# Substitutions in a minibinder against a YigZ family protein

The target was a YigZ family protein from a Planctomycetota bacterium.

Target sequence: MGPTESVADALAHLDRVRREFHDARHTCWAYRLGRAGEVSRVHDDGEPSGSAGWPILQQIESHALTDVVVFVTRYFGGTKLGVGGLVRAYAAAAAAALDRVAKRTVIVTRRVIVTYPYECEGAVQAVLVRKGLKPVESSFAEAACLRFDVPIDLVASFVREITDRTSGRAGIDIAQ

Starting binder: MSEAEKLVEEALKLFDAIRDKYLRKLRESGKPPDDRQLAGAFFLFDDGFVEIVEKMYDPKKKQ

Predicted starting complex, target first:
């Protein structure tokens, strides 16, 4: 083997080692959108069909999360996995990420200020119990004034129910 | 392209950048690559909330 062939072989070997050491071969993903999970997509990025994206999506569904995308990259470290092994590996990685998210989920809220005459107290409290809402601040002077951080998905129905149950006597101010 | 699909593409770029930085640090450590997975969960429509986790895949699953 001549010096040129030896050098080329060495460079090719080094490049293979660097690619294997440096390279993540696949970035697979799934997302789920909508309150009922009505839209979803998966991507296997060259893994066998059904071995990566689908297991990731199943984990999103089992965690009851939506409006989320999960990415998983598998580093090629020399271990060959069959399809069943891949399914389990992608599911486990997705579950690990989603477990952390579930513990730290922040619900998007909107500030709603409800002001009402005291004769409406019973009607307002009935709505609060039904919606599972509690004021973050309350003041009681010539009228009751309650401030809420209302989950954004509940704002429209909250406003509607307060208005209906108080016959329009409550004043409602939505910040932002 | 839908707003959600645009957000997924942006999240993918962020995840890929993090993956590349992680792989570079692993290569610079001199350690041979282990079988590992990097997973990230990104909430769409939530400002900046990102969880990234490394999951070590061990074929024997015992430690």
């Amino acid at each position: 083997m001549g010096p040129t062939e030896s050098v080329a072989d060495a460079l090719a070997h080094l490049d293979r080692v660097r690619r294997e050491f440096h390279d993540a071969r696949h970035t697979c993903w799934a997302y789920r959108l909508g309150r009922a999970g009505e839209v979803s997509r998966v991507h296997d990025d060259g893994e066998p069909s059904g071995s990566a994206g689908w297991p990731i999506l199943q984990q999103i569904e089992s965690h009851a999360l939506t409006d989320v995308v999960v990415f998983v990259t598998r580093y090629f470290g020399g271990t060959k996995l069959g399809v069943g092994g891949l399914v389990r590996a992608y599911a486990a990685a997705a579950a690990a990420a989603l477990d952390r998210v579930a513990k730290r989920t922040v619900i998007v809220t909107r500030r709603v200020i409800v002001t009402y005459p005291y004769e409406c107290e019973g009607a307002v409290q009935a709505v609060l119990v039904r919606k599972g809402l509690k004021p973050v601040e309350s003041s009681f002077a010539e009228a009751a004034c309650l401030r809420f951080d209302v989950p954004i998905d509940l704002v429209a129905s909250f406003v509607r129910e307060i208005t209906d149950r108080t016959s329009g006597r409550a004043g409602i101010d939505i910040a932002q | 392209m839908s707003e959600a699909e645009k957000l997924v593409e942006e999240a993918l770029k962020l995840f890929d950048a993090i993956r590349d930085k992680y792989l570079r640090k692993l290569r610079e450590s001199g350690k041979p690559p282990d079988d590992r997975q990097l997973a990230g969960a990104f909430f769409l429509f939530d400002d900046g909330f990102v969880e990234i986790v490394e999951k070590m895949y061990d074929p024997k699953k015992k430690q």

Every structure and outcome here reflects a computational prediction of the interface, with nothing measured at the bench.

## 1. R19W/Y22Q

In the binder's helix, R19 hydrogen-bonded to target T27 and touched T73, while Y22 lay against target Y75. R19W/Y22Q seemed to leave predicted affinity lower than that of the starting template. No reliable pose emerged. Losing either arginine's hydrogen bond or tyrosine's ring packing could have been responsible.

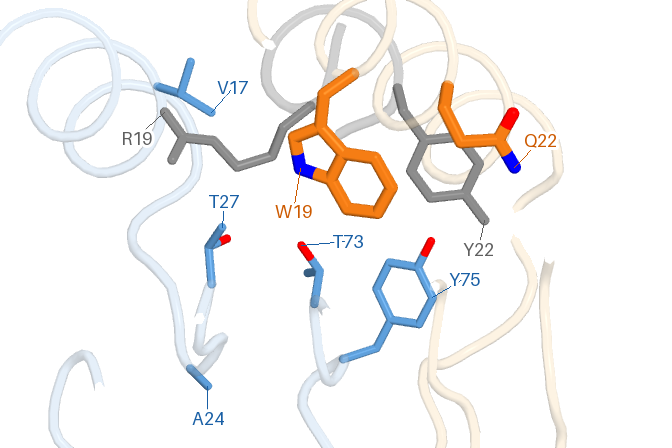
R19W/Y22Q near target T27, T73 and Y75, with old side chains in gray, new ones in orange and target residues in blue. Each close-up shows one of several predicted models, with close polar atoms joined by dashes; the text goes by what most predictions agree on, which may be fewer bonds.

## 2. L38G/F43M

In the binder's first strand, L38 made a backbone hydrogen bond with target T73 and touched Y75; F43 contacted target L65, V68 and V101. Relative to the template, predicted binding deteriorated sharply. The variant could not be placed with confidence. Glycine may have loosened the strand, and methionine may have filled the hydrophobic patch poorly.

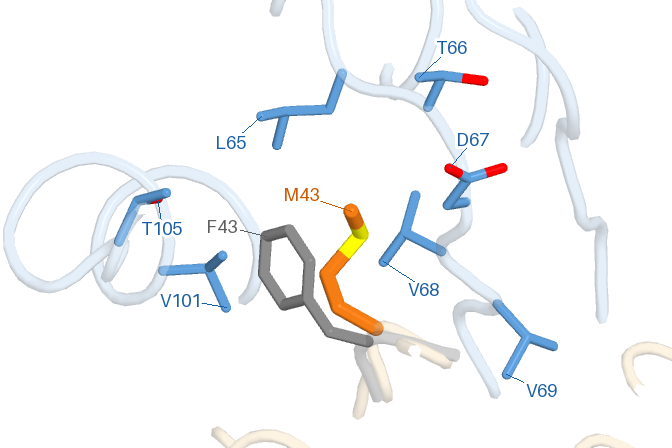
F43M, overlaid on the template's pose, near target L65, V68 and V101.

## 3. D16I/L38F

The binder's helical D16 only grazed target T27, and L38 lay along target T73 and Y75. The variant was predicted to bind more avidly and became the template. I16 made no consistent contact, while F38 kept both of leucine's. Binder R19 gained a hydrogen bond to target T73, and binder P33 replaced R36 in packing against target Y75. An aromatic ring may suit that neighborhood, though neither substitution was tested alone.

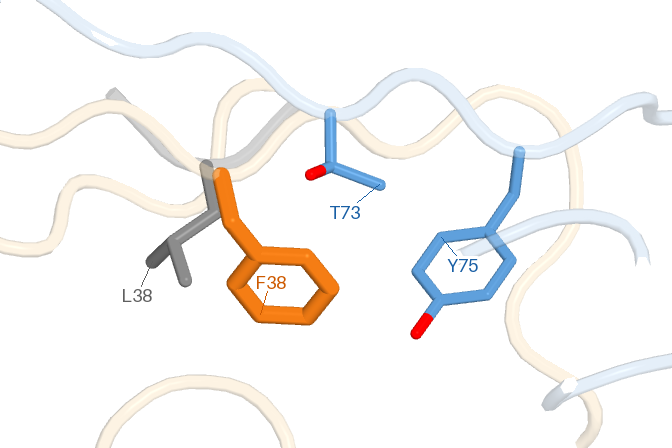
L38F beside target T73 and Y75.

## 4. A39V

A39, in the binder's first strand, rested on target A93. Our calculations indicated that A39V disfavored complex formation. Valine reached target V72 and A97 as well, but binder F49 lost target V101. Despite its extra contacts, the branched side chain probably crowded the space between the strand and the target's helix.

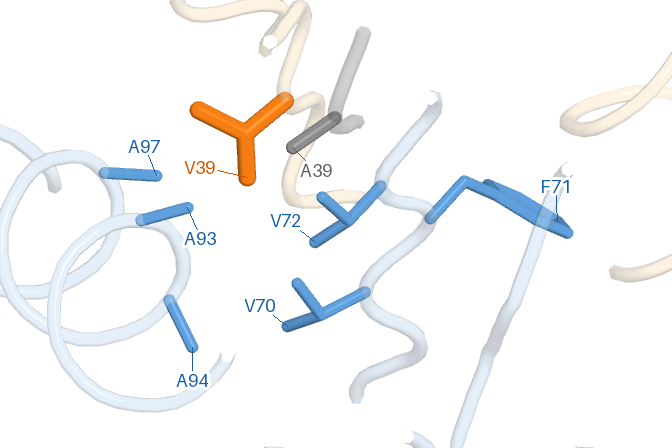
A39V among target V72, A93 and A97.

## 5. D20L/F42M/V53S

Binder D20 brushed target F21. F42 paired through its backbone with target V69 and touched F71, while second-strand V53 covered target A96, A97 and R100. These substitutions appeared to leave predicted affinity far lower. No dependable pose was found, plausibly because an aromatic ring and a nonpolar contact disappeared together.

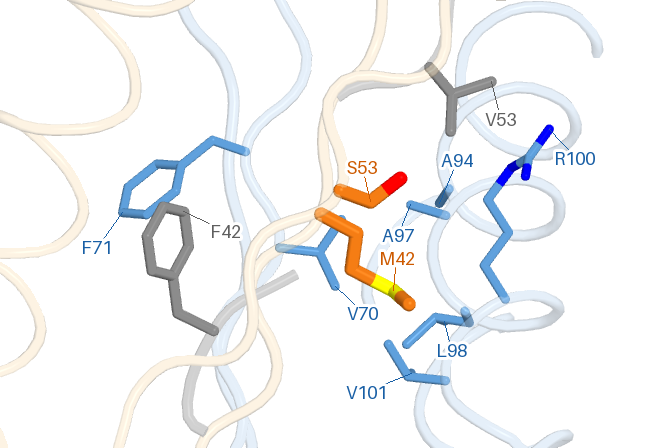
F42M and V53S, overlaid on the template's pose, near target F71, A97 and R100.

## 6. G40W

Binder G40 formed a backbone hydrogen bond with target F71. With tryptophan there, modelled binding deteriorated greatly. The complex had no convincing arrangement, suggesting that the paired strands left no room for an indole ring.

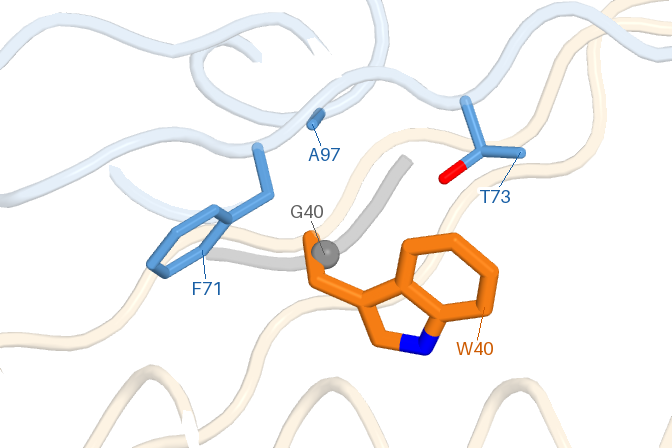
G40W near target F71, T73 and A97.

## 7. F15H/A39V

The binder's helical F15 lay on target T27 and F71, and A39 on target A93. The variant was expected to bind far less avidly than the template. Its pose was uncertain. A39V alone had cost less, so polar histidine probably added damage by replacing a hydrophobic ring.

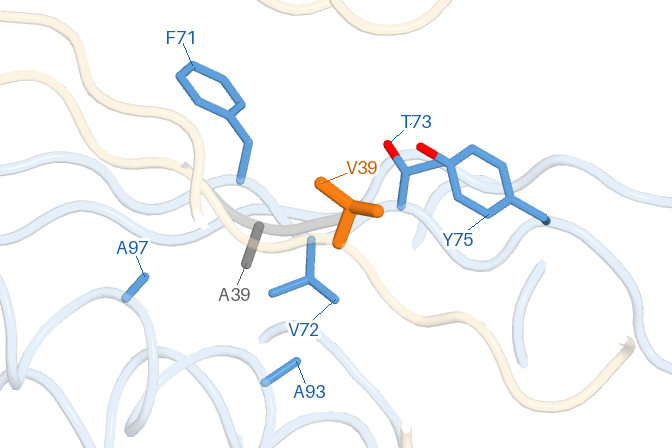
A39V near target V72, A93 and A97.

## 8. Q37A/F49D

Binder Q37 touched target R74, A89 and A93 and hydrogen-bonded to the A89 backbone. Second-strand F49 touched target V101. Calculations indicated that the pair favored complex formation, and it was carried forward. A37 barely reached the target, but D49 formed a salt bridge with target R104. Binder A4, R24 and A41 picked up target L33, F21 and A97, respectively. The charge pairing may have helped, as might the smaller residue at 37.

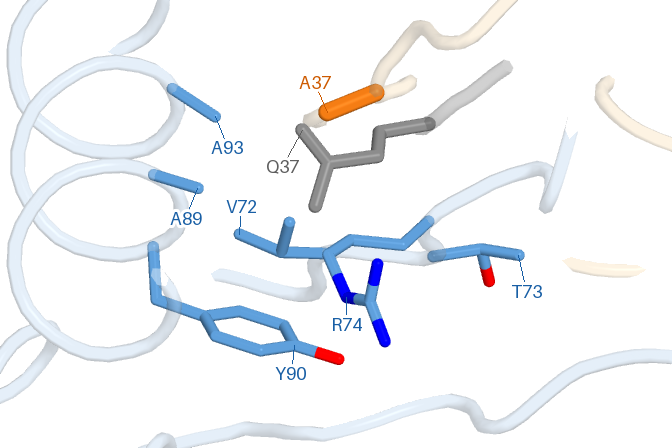
Q37A near target R74, A89 and A93.

## 9. P33W/D34M/A39Y

In the binder's loop, P33 lay on target Y75 and D34 skimmed Y75 and G77; strand residue A39 faced target A93. Predicted affinity came out much lower. No trustworthy pose remained. Tyrosine likely overfilled a site where even valine had been unfavorable, though the loop substitutions could also have contributed.

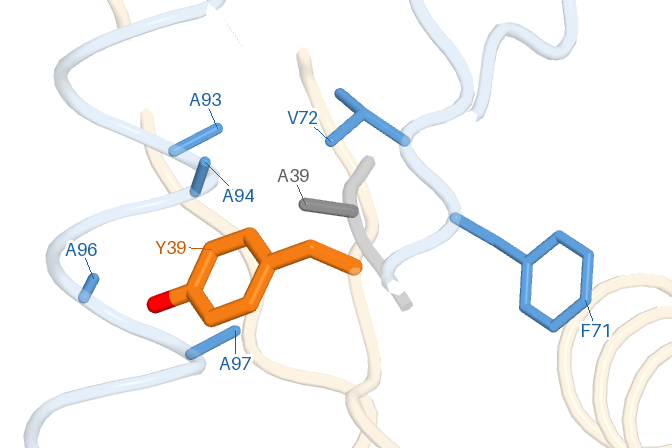
A39Y near target V72, A93 and A97.

## 10. R19K/F43L

Binder R19 hydrogen-bonded to target T27 and T73, and F43 contacted target V68, V101 and T105. Against the template, computed binding deteriorated. K19 still touched T73 but made neither hydrogen bond. L43 kept V101 and T105 and traded V68 for target R104. Arginine's branched donor group and phenylalanine's broad ring may both have mattered.

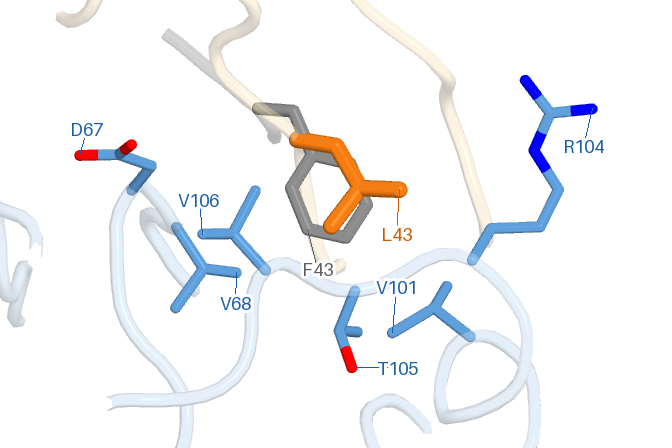
F43L near target V68, V101, R104 and T105.

## 11. A4Y

A4, near the start of the binder's helix, touched target L33. The A4Y variant was predicted to bind less avidly. Tyrosine kept that contact and binder R36 regained target Y75, but binder V8 lost target V69, and binder D20 and R24 lost target F21. The larger ring may have nudged the whole helix.

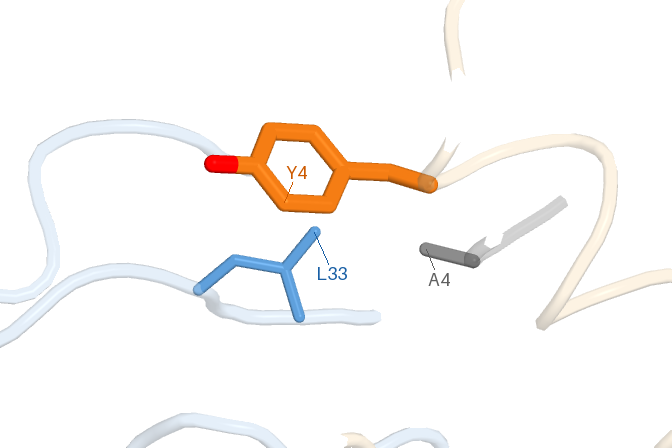
A4Y beside target L33.

## 12. V8H/D20E

On the binder's helix, V8 sat against target Y31 and V69, and D20 against target F21. Our calculations indicated that V8H/D20E strongly disfavored complex formation. The binder found no secure placement. A larger, polar residue in valine's hydrophobic site seemed the likelier cause, since D20E merely lengthened an acid.

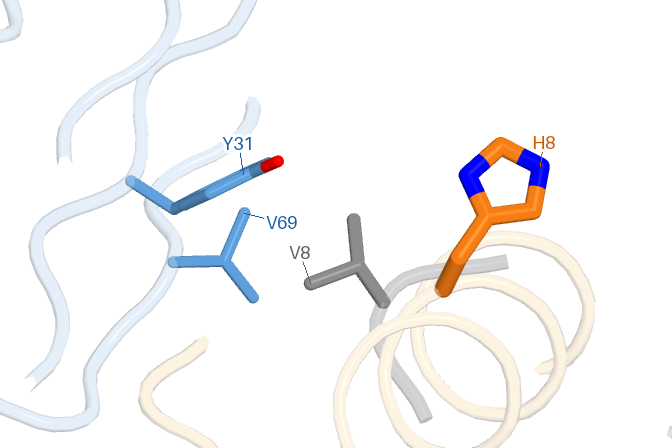
V8H, overlaid on the template's pose, near target Y31 and V69.

## 13. D20E/R36Y/F43D

Binder D20 touched target F21, loop residue R36 paired with the target Y75 backbone, and F43 covered target V68, V101 and T105. The substitutions seemed to lower predicted affinity. E20 added a salt bridge to target R25 and Y36 added packing on Y75, but D43 only grazed target D67. Binder R19 came near the like-charged R25, binder V8 lost target V69, and binder R24 and R27 lost F21. These setbacks, with an acid on the hydrophobic patch, probably outweighed the gains.

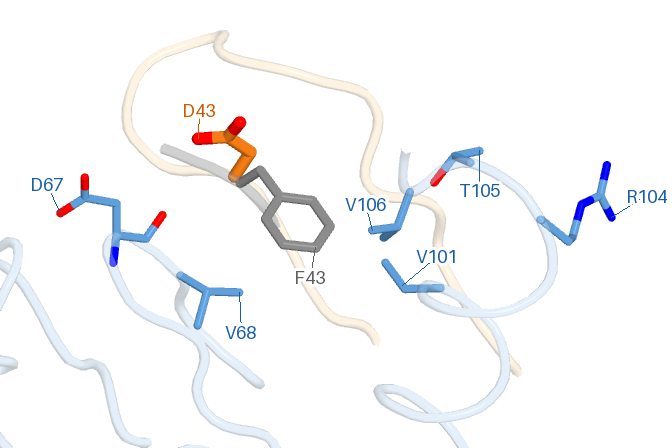
F43D near target D67, V68, V101 and T105.

## 14. F15E/D34A/D46H

Binder F15 contacted target T27, F71, V72 and T73. In the binder's loops, D34 skimmed target Y75 and G77, and D46 formed a salt bridge with target R104. Modelled binding deteriorated severely. No pose could be trusted. As with histidine, a polar replacement for F15 was suspect, although the salt-bridging acid was also removed.

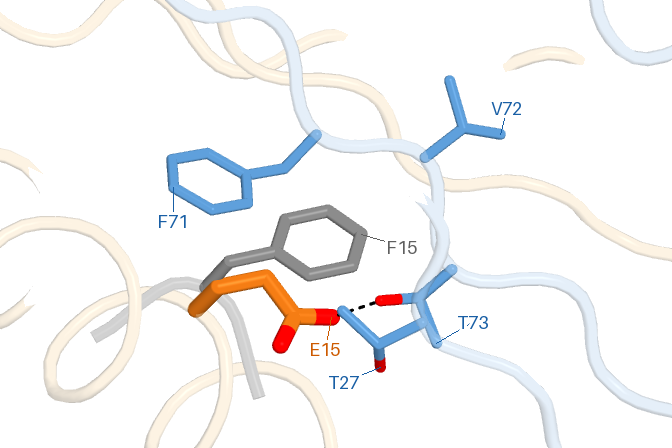
F15E near target T27, F71, V72 and T73.

## 15. L23V/R36K/M56Y

The binder's helical L23 touched target F21 and Y75, R36 paired with the Y75 backbone, and second-strand M56 had no regular contact. The variant was predicted to bind more avidly and became the template. V23 kept only Y75, K36 preserved the backbone bond, and Y56 stayed off the target. Binder V8 gained target F71, and binder D34 gained target G77 while nearing the like-charged target D23. Binder A4, I16 and D20 lost contacts. These mixed changes offered no clear explanation.

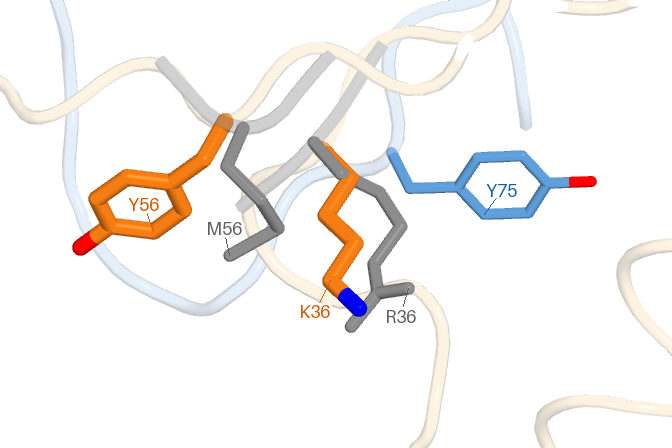
R36K and M56Y, shown with target Y75.

## 16. I52Y

I52, in the binder's second strand, had no lasting target contact. Calculations indicated that I52Y favored complex formation, and it was retained. Tyrosine likewise stayed off the target, but the pose shifted. Binder R27 hydrogen-bonded to the target E20 backbone, and binder F43 and F45 reached target A102 and R104, respectively. Binder D34 moved away from target D23, while binder F38 and A41 lost target Y75 and A97. The effect was presumably indirect, perhaps through the binder's own packing.

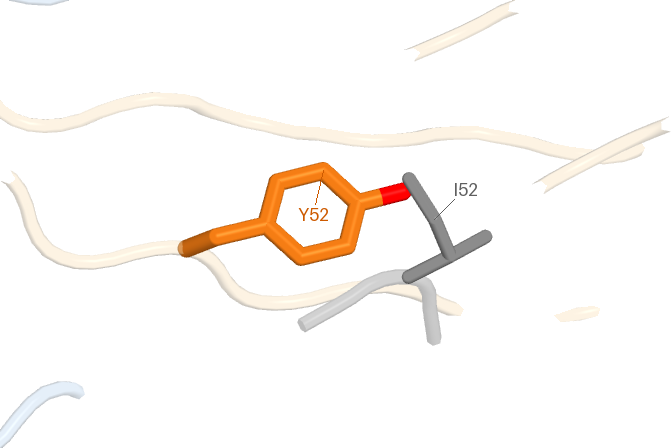
I52Y, with the previous binder overlaid on the new pose and no target residue close enough to draw.

## The resulting design

The best design carried D16I, L23V, R36K, Q37A, L38F, F49D, I52Y and M56Y. Its modelled interface was confident, and its predicted binding far exceeded the starting binder's.

Final binder: MSEAEKLVEEALKLFIAIRDKYVRKLRESGKPPDDKAFAGAFFLFDDGDVEYVEKYYDPKKKQ

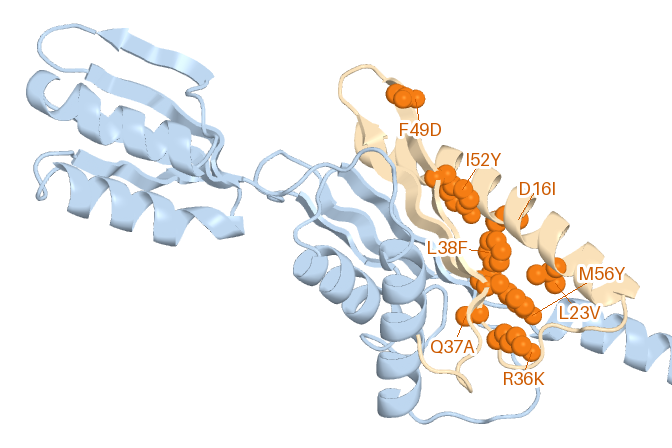
The final complex, with the target in pale blue, the binder in pale orange and substituted side chains as orange spheres.

## What the predictions favored

The predictions favored a binder strand paired along the target's sheet, with binder positions 36, 38, 40, 42 and 44 bonding to the backbones of target Y75, T73, F71, V69 and D67. Glycine at binder 40 and alanine at 39 suited this tight region, and alanine at 4 fared better than tyrosine.

Other preferences were less certain, being drawn from combined substitutions. They included hydrophobic binder V8, F15 and F42 around target F71, and binder F43 on the patch around target V68. Arginine at binder 19 supplied hydrogen bonds to target T27 and T73, and an acid at binder 49 complemented target R104.

The changes to avoid were added bulk at binder 4, 39 or 40 and, more tentatively, polar residues at 8, 15 or 43. Extra contacts did not guarantee better predicted binding, whereas tyrosine at binder 52 improved it without any steady target contact.